Changing a nanobody against a ubiquitin-like protein

Target, a metazoan ubiquitin-like protein: MRSRNIPTNKINLRLILVSGKTKEFLFRPSDSAGDIAQTVFEKWPEDWAEEAVAKAENLRLIYQGRFLQSNVTLRALGLPFGKTTVMHLVLRENLPEPNSQDQRQKSEGGRCSCCSASCCIL

Starting binder, a nanobody: QVQLQESGGGLVQAGGSLRLSCAASGSSISDDLVGWYRQAPGKQRELLASISADGITLYADSVKDRFTISRDNAKNTVYLQINSLKPEDTAVYYCNSLASRISDGDYIYWGQGTQVTVSS

The predicted pose of the binder on its target:
């Protein structure tokens, strides 16, 4: 265990599943939420085996109570180097239909046109 | 679906304590990940604590020695005990609930918030 050995040019993420299981990963500021999901999918922890997903796109990150769009980088979030940042990692087992021309859009920062306030991401 | 109502806020002197409640109706949150957040004027919302269905808790470093999250599934309610309050803790406190399965799009259900004001 490398306590206090977080490189000054890396961001340490503690990812927390809905079950409460946790794992820490190091990422570069240039890594996007999508890159993180792919990396975590490829390096899926052994103790998370019961919660494995079929595709990296089944993994979504939540930071400060909002879903991150896949192209958002850690740099854009302004996260501190040398410290641990907590994010929730959620699993979507029910993928949208390929033809998802529904009124419901994926989480979108800054735009809310739905009837429910819980759809809005600021 | 789920409706969340925070309560227990108010005006309190520095060093004081409050117990915030996040009561759910419409559906059970016993299988959900529940989080407590706060947002002060002019600042971004920050995660304070979360609790899984199995009772596994997580705390932000800034509050881990002063705040305690707990759940009472019989009352469909999650609590945040906030102790040793400082003026810097003044904010609107929110809870949210995230189901163990996300089958209805990317919904996170939020309460309306309860104001905590710490004077000194």
């Amino acid at each position: 265990m490398r306590s206090r050995n977080i490189p000054t040019n890396k961001i340490n993420l503690r990812l927390i599943l809905v079950s409460g299981k946790t794992k820490e990963f190091l990422f570069r500021p240039s890594d996007s939420a999508g890159d993180i999901a792919q990396t975590v999918f490829e390096k899926w922890p052994e103790d998370w085996a019961e919660e494995a997903v079929a595709k990296a796109e089944n993994l979504r990150l939540i930071y400060q109570g909002r879903f991150l769009q896949s192209n958002v980088t850690l740099r854009a979030l302004g996260l501190p180097f040398g410290k641990t940042t907590v994010m929730h990692l959620v699993l979507r087992e029910n993928l949208p239909e390929p033809n998802s021309q529904d009124q419901r859009q994926k989480s979108e920062g800054g735009r809310c046109s739905c009837c429910s306030a819980s759809c809005c991401i600021l | 679906q789920v409706q969340l109502q925070e309560s227990g806020g108010g005006l309190v002197q520095a060093g004081g304590s409050l117990r915030l409640s996040c009561a759910a109706s419409g559906s059970s949150i016993s299988d959900d990940l529940v989080g407590w957040y706060r947002q002060a004027p002019g600042k971004q919302r920050e995660l304070l604590a979360s609790i899984s269905a199995d009772g596994i808790t997580l705390y932000a470093d800034s509050v881990k020695d002063r705040f305690t999250i707990s759940r009472d599934n019989a009352k469909n309610t999650v609590y945040l005990q906030i102790n040793s309050l400082k003026p810097e803790d003044t904010a609107v406190y929110y809870c949210n609930s995230l189901a163990s399965r996300i089958s209805d799009g990317d919904y996170i259900y939020w309460g309306q918030g309860t104001q905590v004001t710490v004077s000194s």

The site is a set of target strands bearing Arg14, Ile16, Ile62, Val86, His88 and Val90, bordered by loops bearing Val18, Ser19, Gln64 to Phe67, Arg92 and Glu93. The binder meets it with its three variable loops, CDR1 to CDR3, and part of its framework. Numbering is sequential, not by an antibody scheme.

All structures and outcomes here are predictions from a structural model, unverified by measurement. Every change is in the binder, and each variant is built on and compared with the reference, the best design so far.

1. Problem: After Ser52Lys + Leu98Trp + Ser103Asn, is the binder predicted to attach better? Solution: No, far less well, and the reference stays. In the reference, Ser52 (CDR2) hydrogen-bonds to the backbone of target Ser19, Leu98 (CDR3) rests on target Ile62 and Val90, and Ser103 (CDR3) is peripheral. The variant cannot be placed reliably. Bulk at 52 or 98 may be responsible.

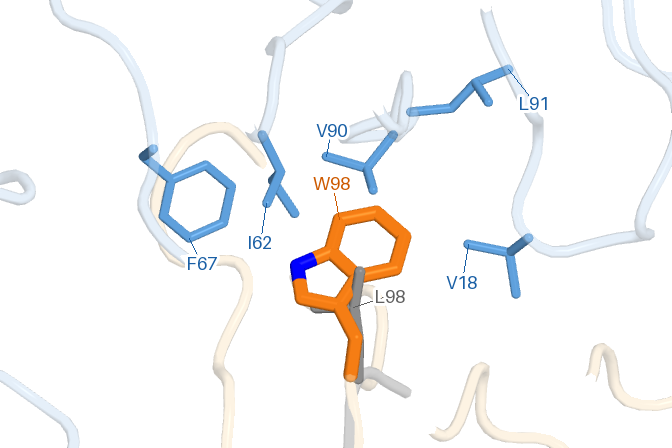
Leu98Trp, laid onto the earlier pose near target Ile62 and Val90, with the old side chain gray, the new one orange and target residues blue. In every panel, a dashed line is a polar contact in that particular model; the discussion ignores those that don't recur across predictions.

2. Problem: Assess whether Ser100Ala damages predicted binding. Solution: It doesn't; predicted binding improves, and this variant becomes the reference. In CDR3, serine only grazes target Val18, whereas alanine packs against it. Binder Leu98 also trades target Val90 for His88. Dropping the hydroxyl probably suits the nonpolar valine.

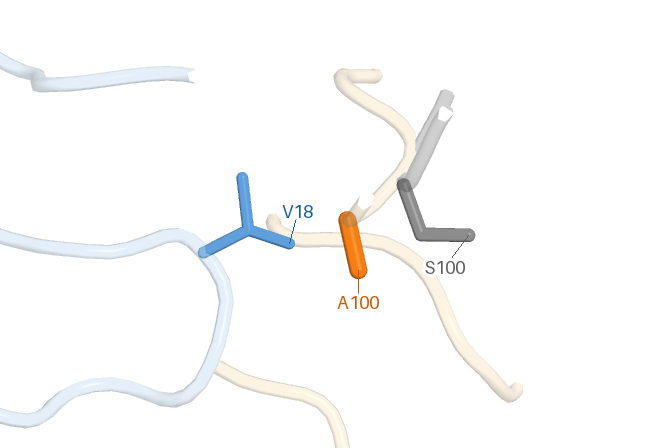
Ser100Ala beside target Val18.

3. Problem: Sort Asp54Lys + Leu58Asp + Leu98Ile by prediction: stronger binder, weaker binder or no change. Solution: A much stronger predicted binder, and the new reference. In CDR2, Asp58 gives up leucine's contact with target Val86, keeps Ile16 and gains a salt bridge to Arg14. Ile98 touches target Ile62 and His88 as leucine did, and position 54 (CDR2) has no lasting contact either way. Although binder Ser52 and Ala100 lose some packing, the design gains, plausibly through the salt bridge.

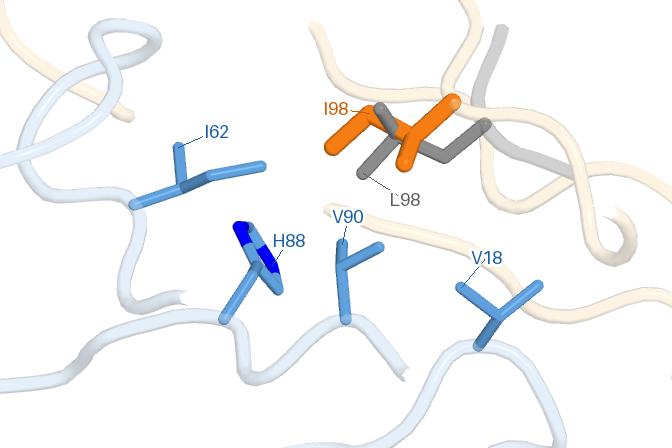
Leu98Ile among target Val18, Ile62, His88 and Val90.

4. Problem: Does Asp58Leu + Ile98Leu + Ile102Leu give better predicted attachment? Solution: No, much poorer, so the reference stays. Leu58 cannot form the salt bridge to target Arg14, and Leu98 swaps target His88 for Val90. In CDR3, Leu102 keeps isoleucine's contacts with target Val90 and Arg92, adding Phe67 and backbone hydrogen bonds to Leu91 and Glu93. These additions apparently cannot offset the losses.

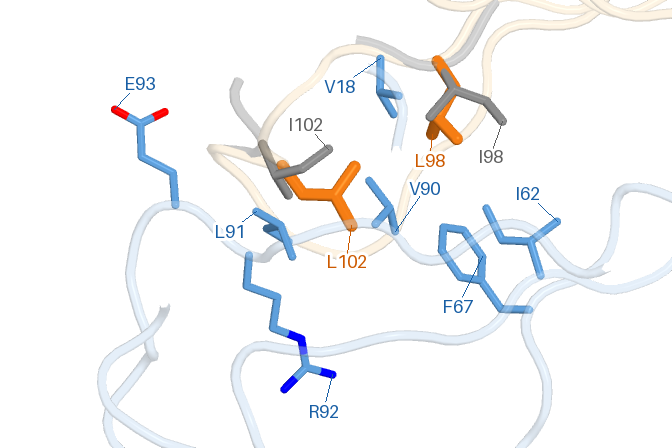
Ile102Leu + Ile98Leu near target Ile62, Phe67, Val90 and Arg92, with the old binder laid onto the new pose.

5. Problem: Is Ser52Asn expected to damage binding? Solution: It is; predicted binding suffers badly, and the change is dropped. Asparagine keeps serine's hydrogen bond to the backbone of target Ser19 and adds one to that of Val18. However, the binder shifts and its Ile98 leaves target His88. This single change suggests that room matters more here than extra hydrogen bonding.

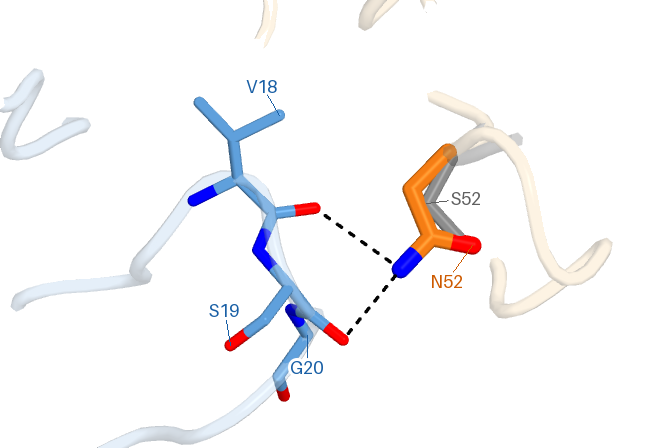
Ser52Asn beside target Val18, Ser19 and Gly20, with the old binder laid onto the new pose.

6. Problem: Does the model class Ser52Asn + Tyr59Leu + Asp106Glu as stronger, weaker or unchanged? Solution: A much weaker predicted binder, which is set aside. Asn52 bonds as in the previous variant, the binder again shifts, and its Ile56 leaves target Gly20. Position 59 (CDR2) loses a faint contact with target Arg14, while Glu106 (CDR3) preserves aspartate's salt bridges to target Arg60 and Arg92. Asn52 could account for the decline by itself.

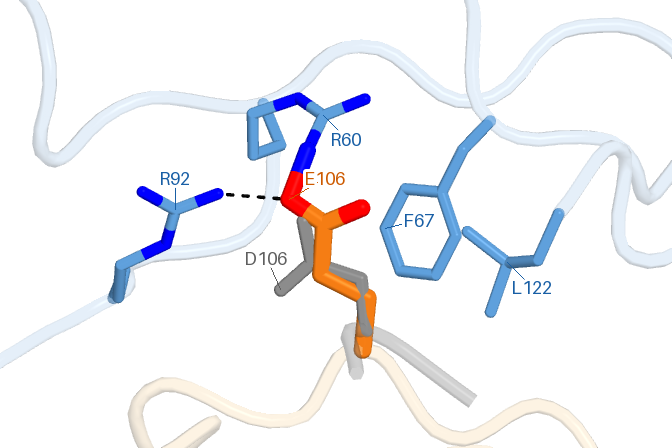
Asp106Glu near target Arg60, Phe67 and Arg92, with the old binder laid onto the new pose.

7. Problem: After Ile102Val, does the modelled binder attach better? Solution: No, about as before, and Ile102 is kept. Isoleucine packs against target Val90 and Arg92, whereas the shorter valine only brushes Leu91, Arg92 and Asn94. The contacts do not explain why this costs so little.

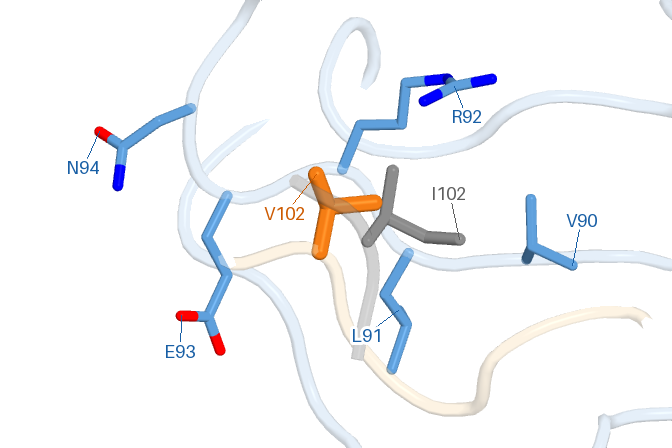
Ile102Val beside target Val90 to Asn94.

8. Problem: Assess whether Leu33Phe + Ile102Leu + Ile108His harms computed binding. Solution: It does, severely, and the reference stays. In CDR1, Phe33 adds target Ile16 to leucine's contacts with Val18 and His88, and Leu102 again gains backbone bonds. But His108 (CDR3) keeps target Phe67 while losing Ile62, the binder moves, and its Ile98 loses target Ile62 and His88. A bulky ring or a more polar side chain may disrupt this largely nonpolar center.

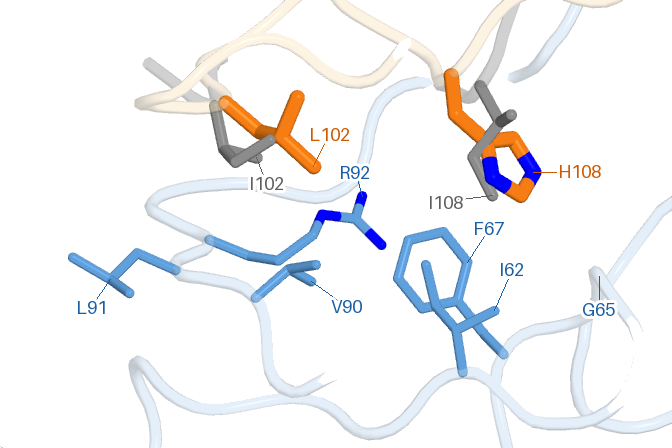
Ile102Leu + Ile108His near target Ile62, Phe67 and Val90, with the old binder laid onto the new pose.

9. Problem: Is Leu33Tyr + Ser52Gln a stronger, weaker or unchanged binder in the model? Solution: Much weaker by prediction, and it is discarded. Leu33 lies on target Val18 and His88, and Ser52 bonds to target Ser19, but the variant has no dependable docked position. Both replacements are larger, so crowding against this target loop is a reasonable guess.

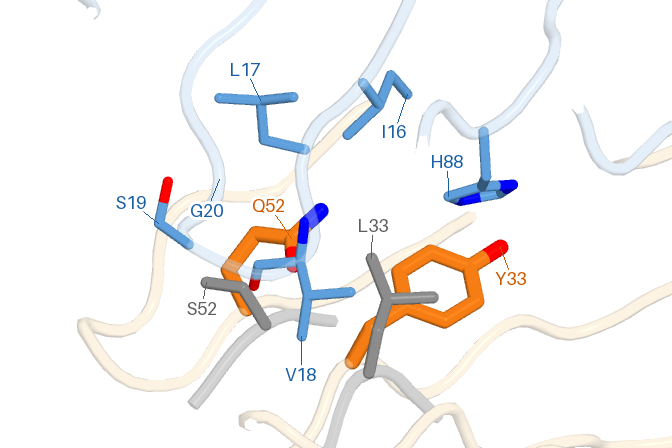
Leu33Tyr + Ser52Gln near target Val18, Ser19 and His88.

10. Problem: Is the binder expected to attach better after Asp31Asn + Asp32Leu? Solution: Yes, it is predicted to attach better, and it becomes the reference. Both CDR1 positions only skim target Val18, before and after. The gains lie elsewhere: binder Ala53 forms a backbone hydrogen bond with target Val18, and binder Ala100 packs on that valine again and bonds to the backbone of target Leu91. Removing negative charge beside a nonpolar residue may let the loops settle closer.

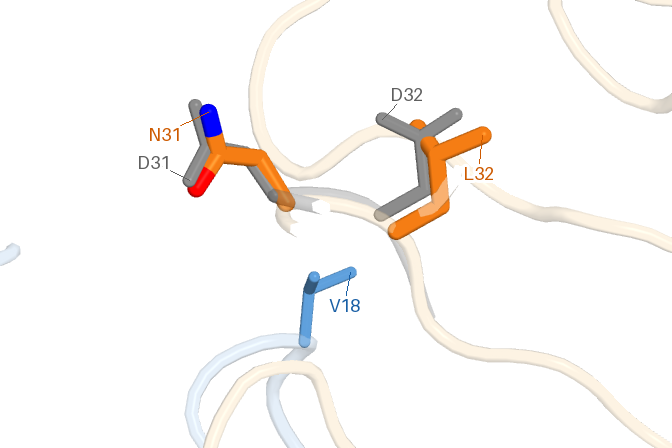
Asp31Asn + Asp32Leu near target Val18.

11. Problem: Does Ile102Lys damage modelled binding? Solution: It does; predicted binding suffers, and Ile102 stays. In this reference, isoleucine packs on target Phe67, Val90 and Arg92, with backbone bonds to Leu91 and Glu93. Lysine hardly reaches Arg92 and Glu93. The binder shifts and its Ala100 loses its contacts, though binder Ser50 and Asp106 gain polar links to target His88 and Arg60, respectively. Since valine is tolerated, a long, positive side chain near target Arg92 is the likely trouble.

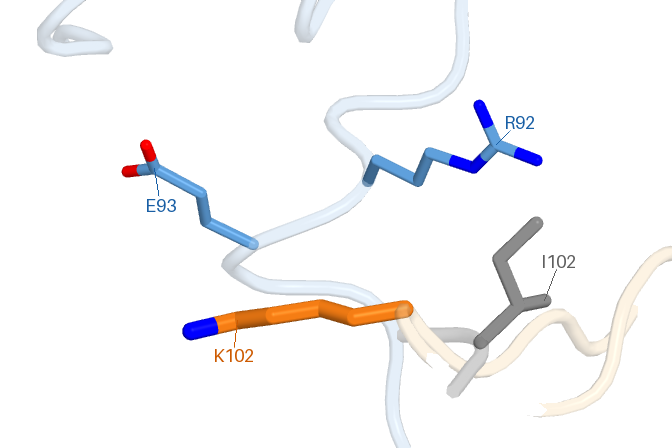
Ile102Lys beside target Arg92 and Glu93, with the old binder laid onto the new pose.

12. Problem: Sort Asp58Asn + Ala100Pro + Tyr107Arg as predicted stronger, weaker or unchanged. Solution: A weaker predicted binder, so the reference stays. Neutral Asn58 exchanges the salt bridge to target Arg14 for a hydrogen bond to the backbone of Gly20. Proline, which has no backbone NH, loses alanine's bond to target Leu91 and its close fit on Val18. Position 107 (CDR3) has no lasting contact either way. The loss at 58, at 100 or at both could be responsible.

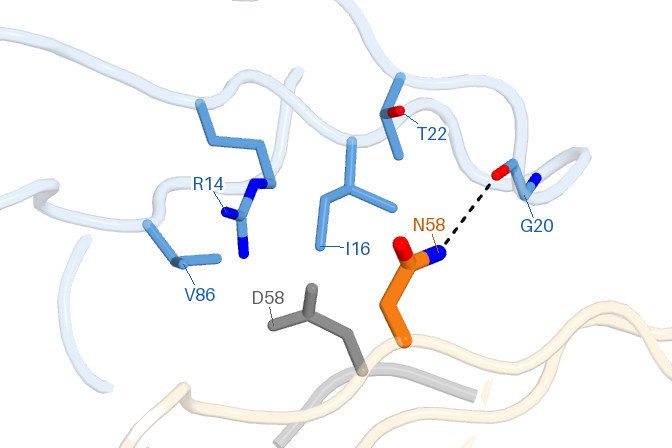
Asp58Asn near target Arg14, Ile16 and Gly20.

13. Problem: Does Ser52Asp + Asp58Leu improve computed attachment? Solution: No, it is predicted to be far poorer, and neither change is kept. Asp52 packs on target Val18 and Ser19, but its hydrogen bond moves from Ser19 to Gly20. Leu58 forfeits the bridge to target Arg14. Binder Leu47, Ala53 and Ile98 also lose contacts, suggesting a wider disturbance.

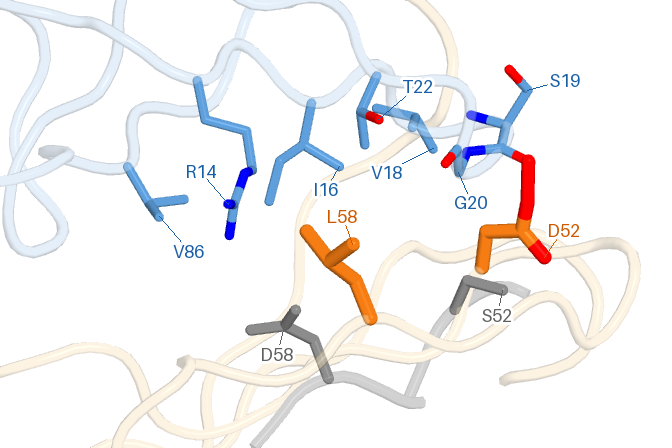
Ser52Asp + Asp58Leu near target Arg14, Ile16, Ser19 and Gly20.

14. Problem: Assess whether Leu33Arg + Tyr59Phe hurts expected binding. Solution: It does; predicted binding falls sharply, and the reference stays. Arg33 keeps leucine's packing and adds a hydrogen bond to target His88, while position 59 still just grazes target Arg14. However, binder Ile98 loses target His88, and binder Ala53 and Ala100 lose their backbone bonds. Like the rings tried at 33, arginine may be too large.

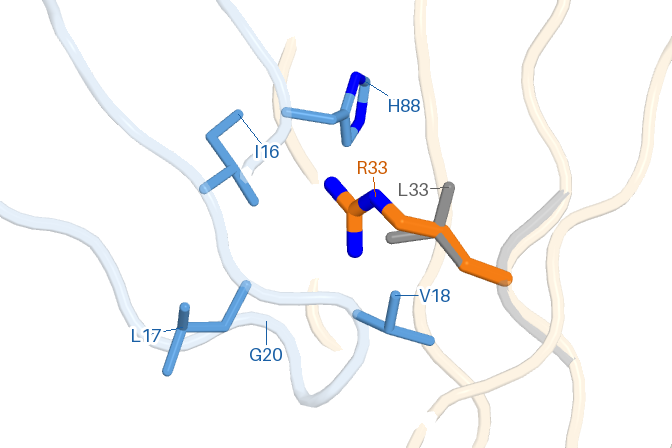
Leu33Arg near target Val18 and His88, with the old binder laid onto the new pose.

15. Problem: Where does the prediction put Leu32His + Asp58Phe + Tyr107Gly: stronger, weaker or unchanged? Solution: Much weaker in the model, and it is not carried forward. Phe58 covers target Ile16 and Val86 but cannot pair with Arg14's charge. His32 loses a slight touch on target Val18, and position 107 still has no steady partner. Binder Ala53 and Ala100 again lose their backbone bonds. Nonpolar contact at 58 seems a poor substitute for the salt bridge.

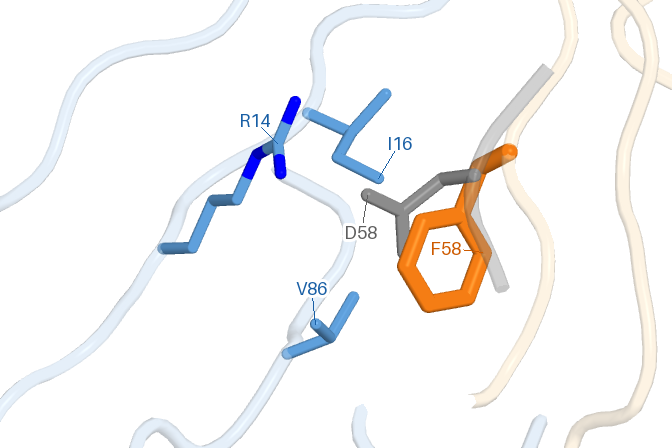
Asp58Phe near target Arg14, Ile16 and Val86.

16. Problem: After Lys54Asp + Asp58Leu + Ala100Ser, is predicted attachment better? Solution: No, it is far worse, and the reference stays. These reversions give up the bridge from 58 to target Arg14, regaining Val86, and leave Ser100 only brushing target Val18 and Leu91. Position 54 skims target Ser19 either way, and binder Ile98 loses target His88. The result fits the earlier gains from Asp58 and Ala100.

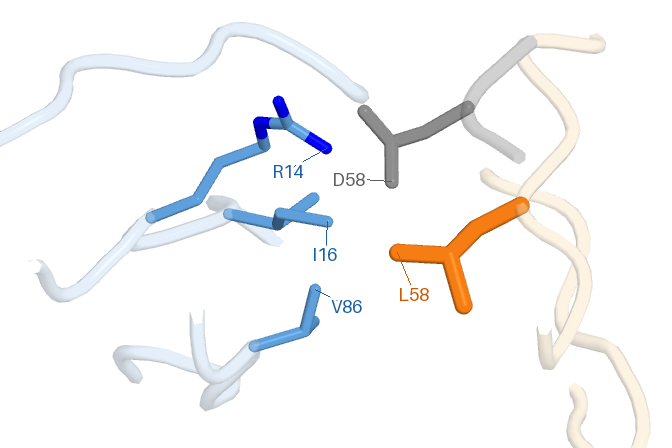
Asp58Leu near target Arg14, Ile16 and Val86.

The best design is variant 10, which carries Asp31Asn + Asp32Leu + Asp54Lys + Leu58Asp + Leu98Ile + Ser100Ala. It has a confidently modelled interface and is predicted to bind far better than the start.

Final binder: QVQLQESGGGLVQAGGSLRLSCAASGSSISNLLVGWYRQAPGKQRELLASISAKGITDYADSVKDRFTISRDNAKNTVYLQINSLKPEDTAVYYCNSIAARISDGDYIYWGQGTQVTVSS

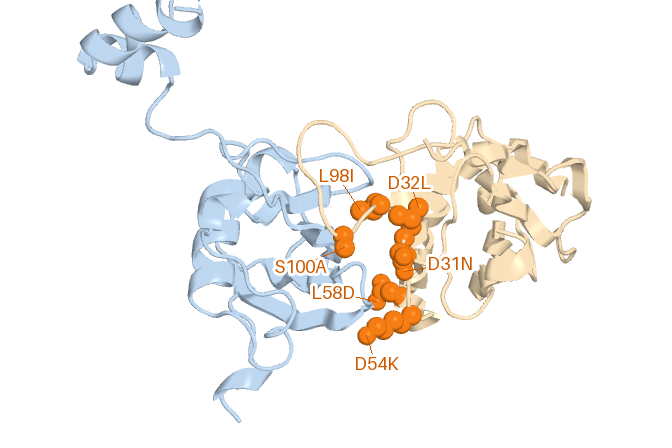
The whole final complex, with the target pale blue, the binder pale orange and side chains that differ from the start as orange spheres.

For this target, the predictions favor an aliphatic center: binder Leu33, Ile98, Ile102 and Ile108 against target Val18, Ile62, Phe67, His88 and Val90, with valine tolerated at 102. Small residues fit beside the target's Val18 loop, namely serine at 52 and alanine at 100, and uncharged residues are favored at 31 and 32, tested as a pair. Binder Tyr37, Leu47 and Trp110 hold the target's Gln64 and Gly65 from the framework.

At the rim, the predictions favor complementary charges. Binder Asp58 pairs with target Arg14, and every variant replacing it fares worse, though it is never changed alone. Binder Asp104 and Arg101, both untested, pair with target Arg92 and Glu93, respectively. The model argues against larger residues at 52 and lysine at 102 and, on evidence from combined changes only, against bulk at 33 or 98, proline at 100 and histidine at 108.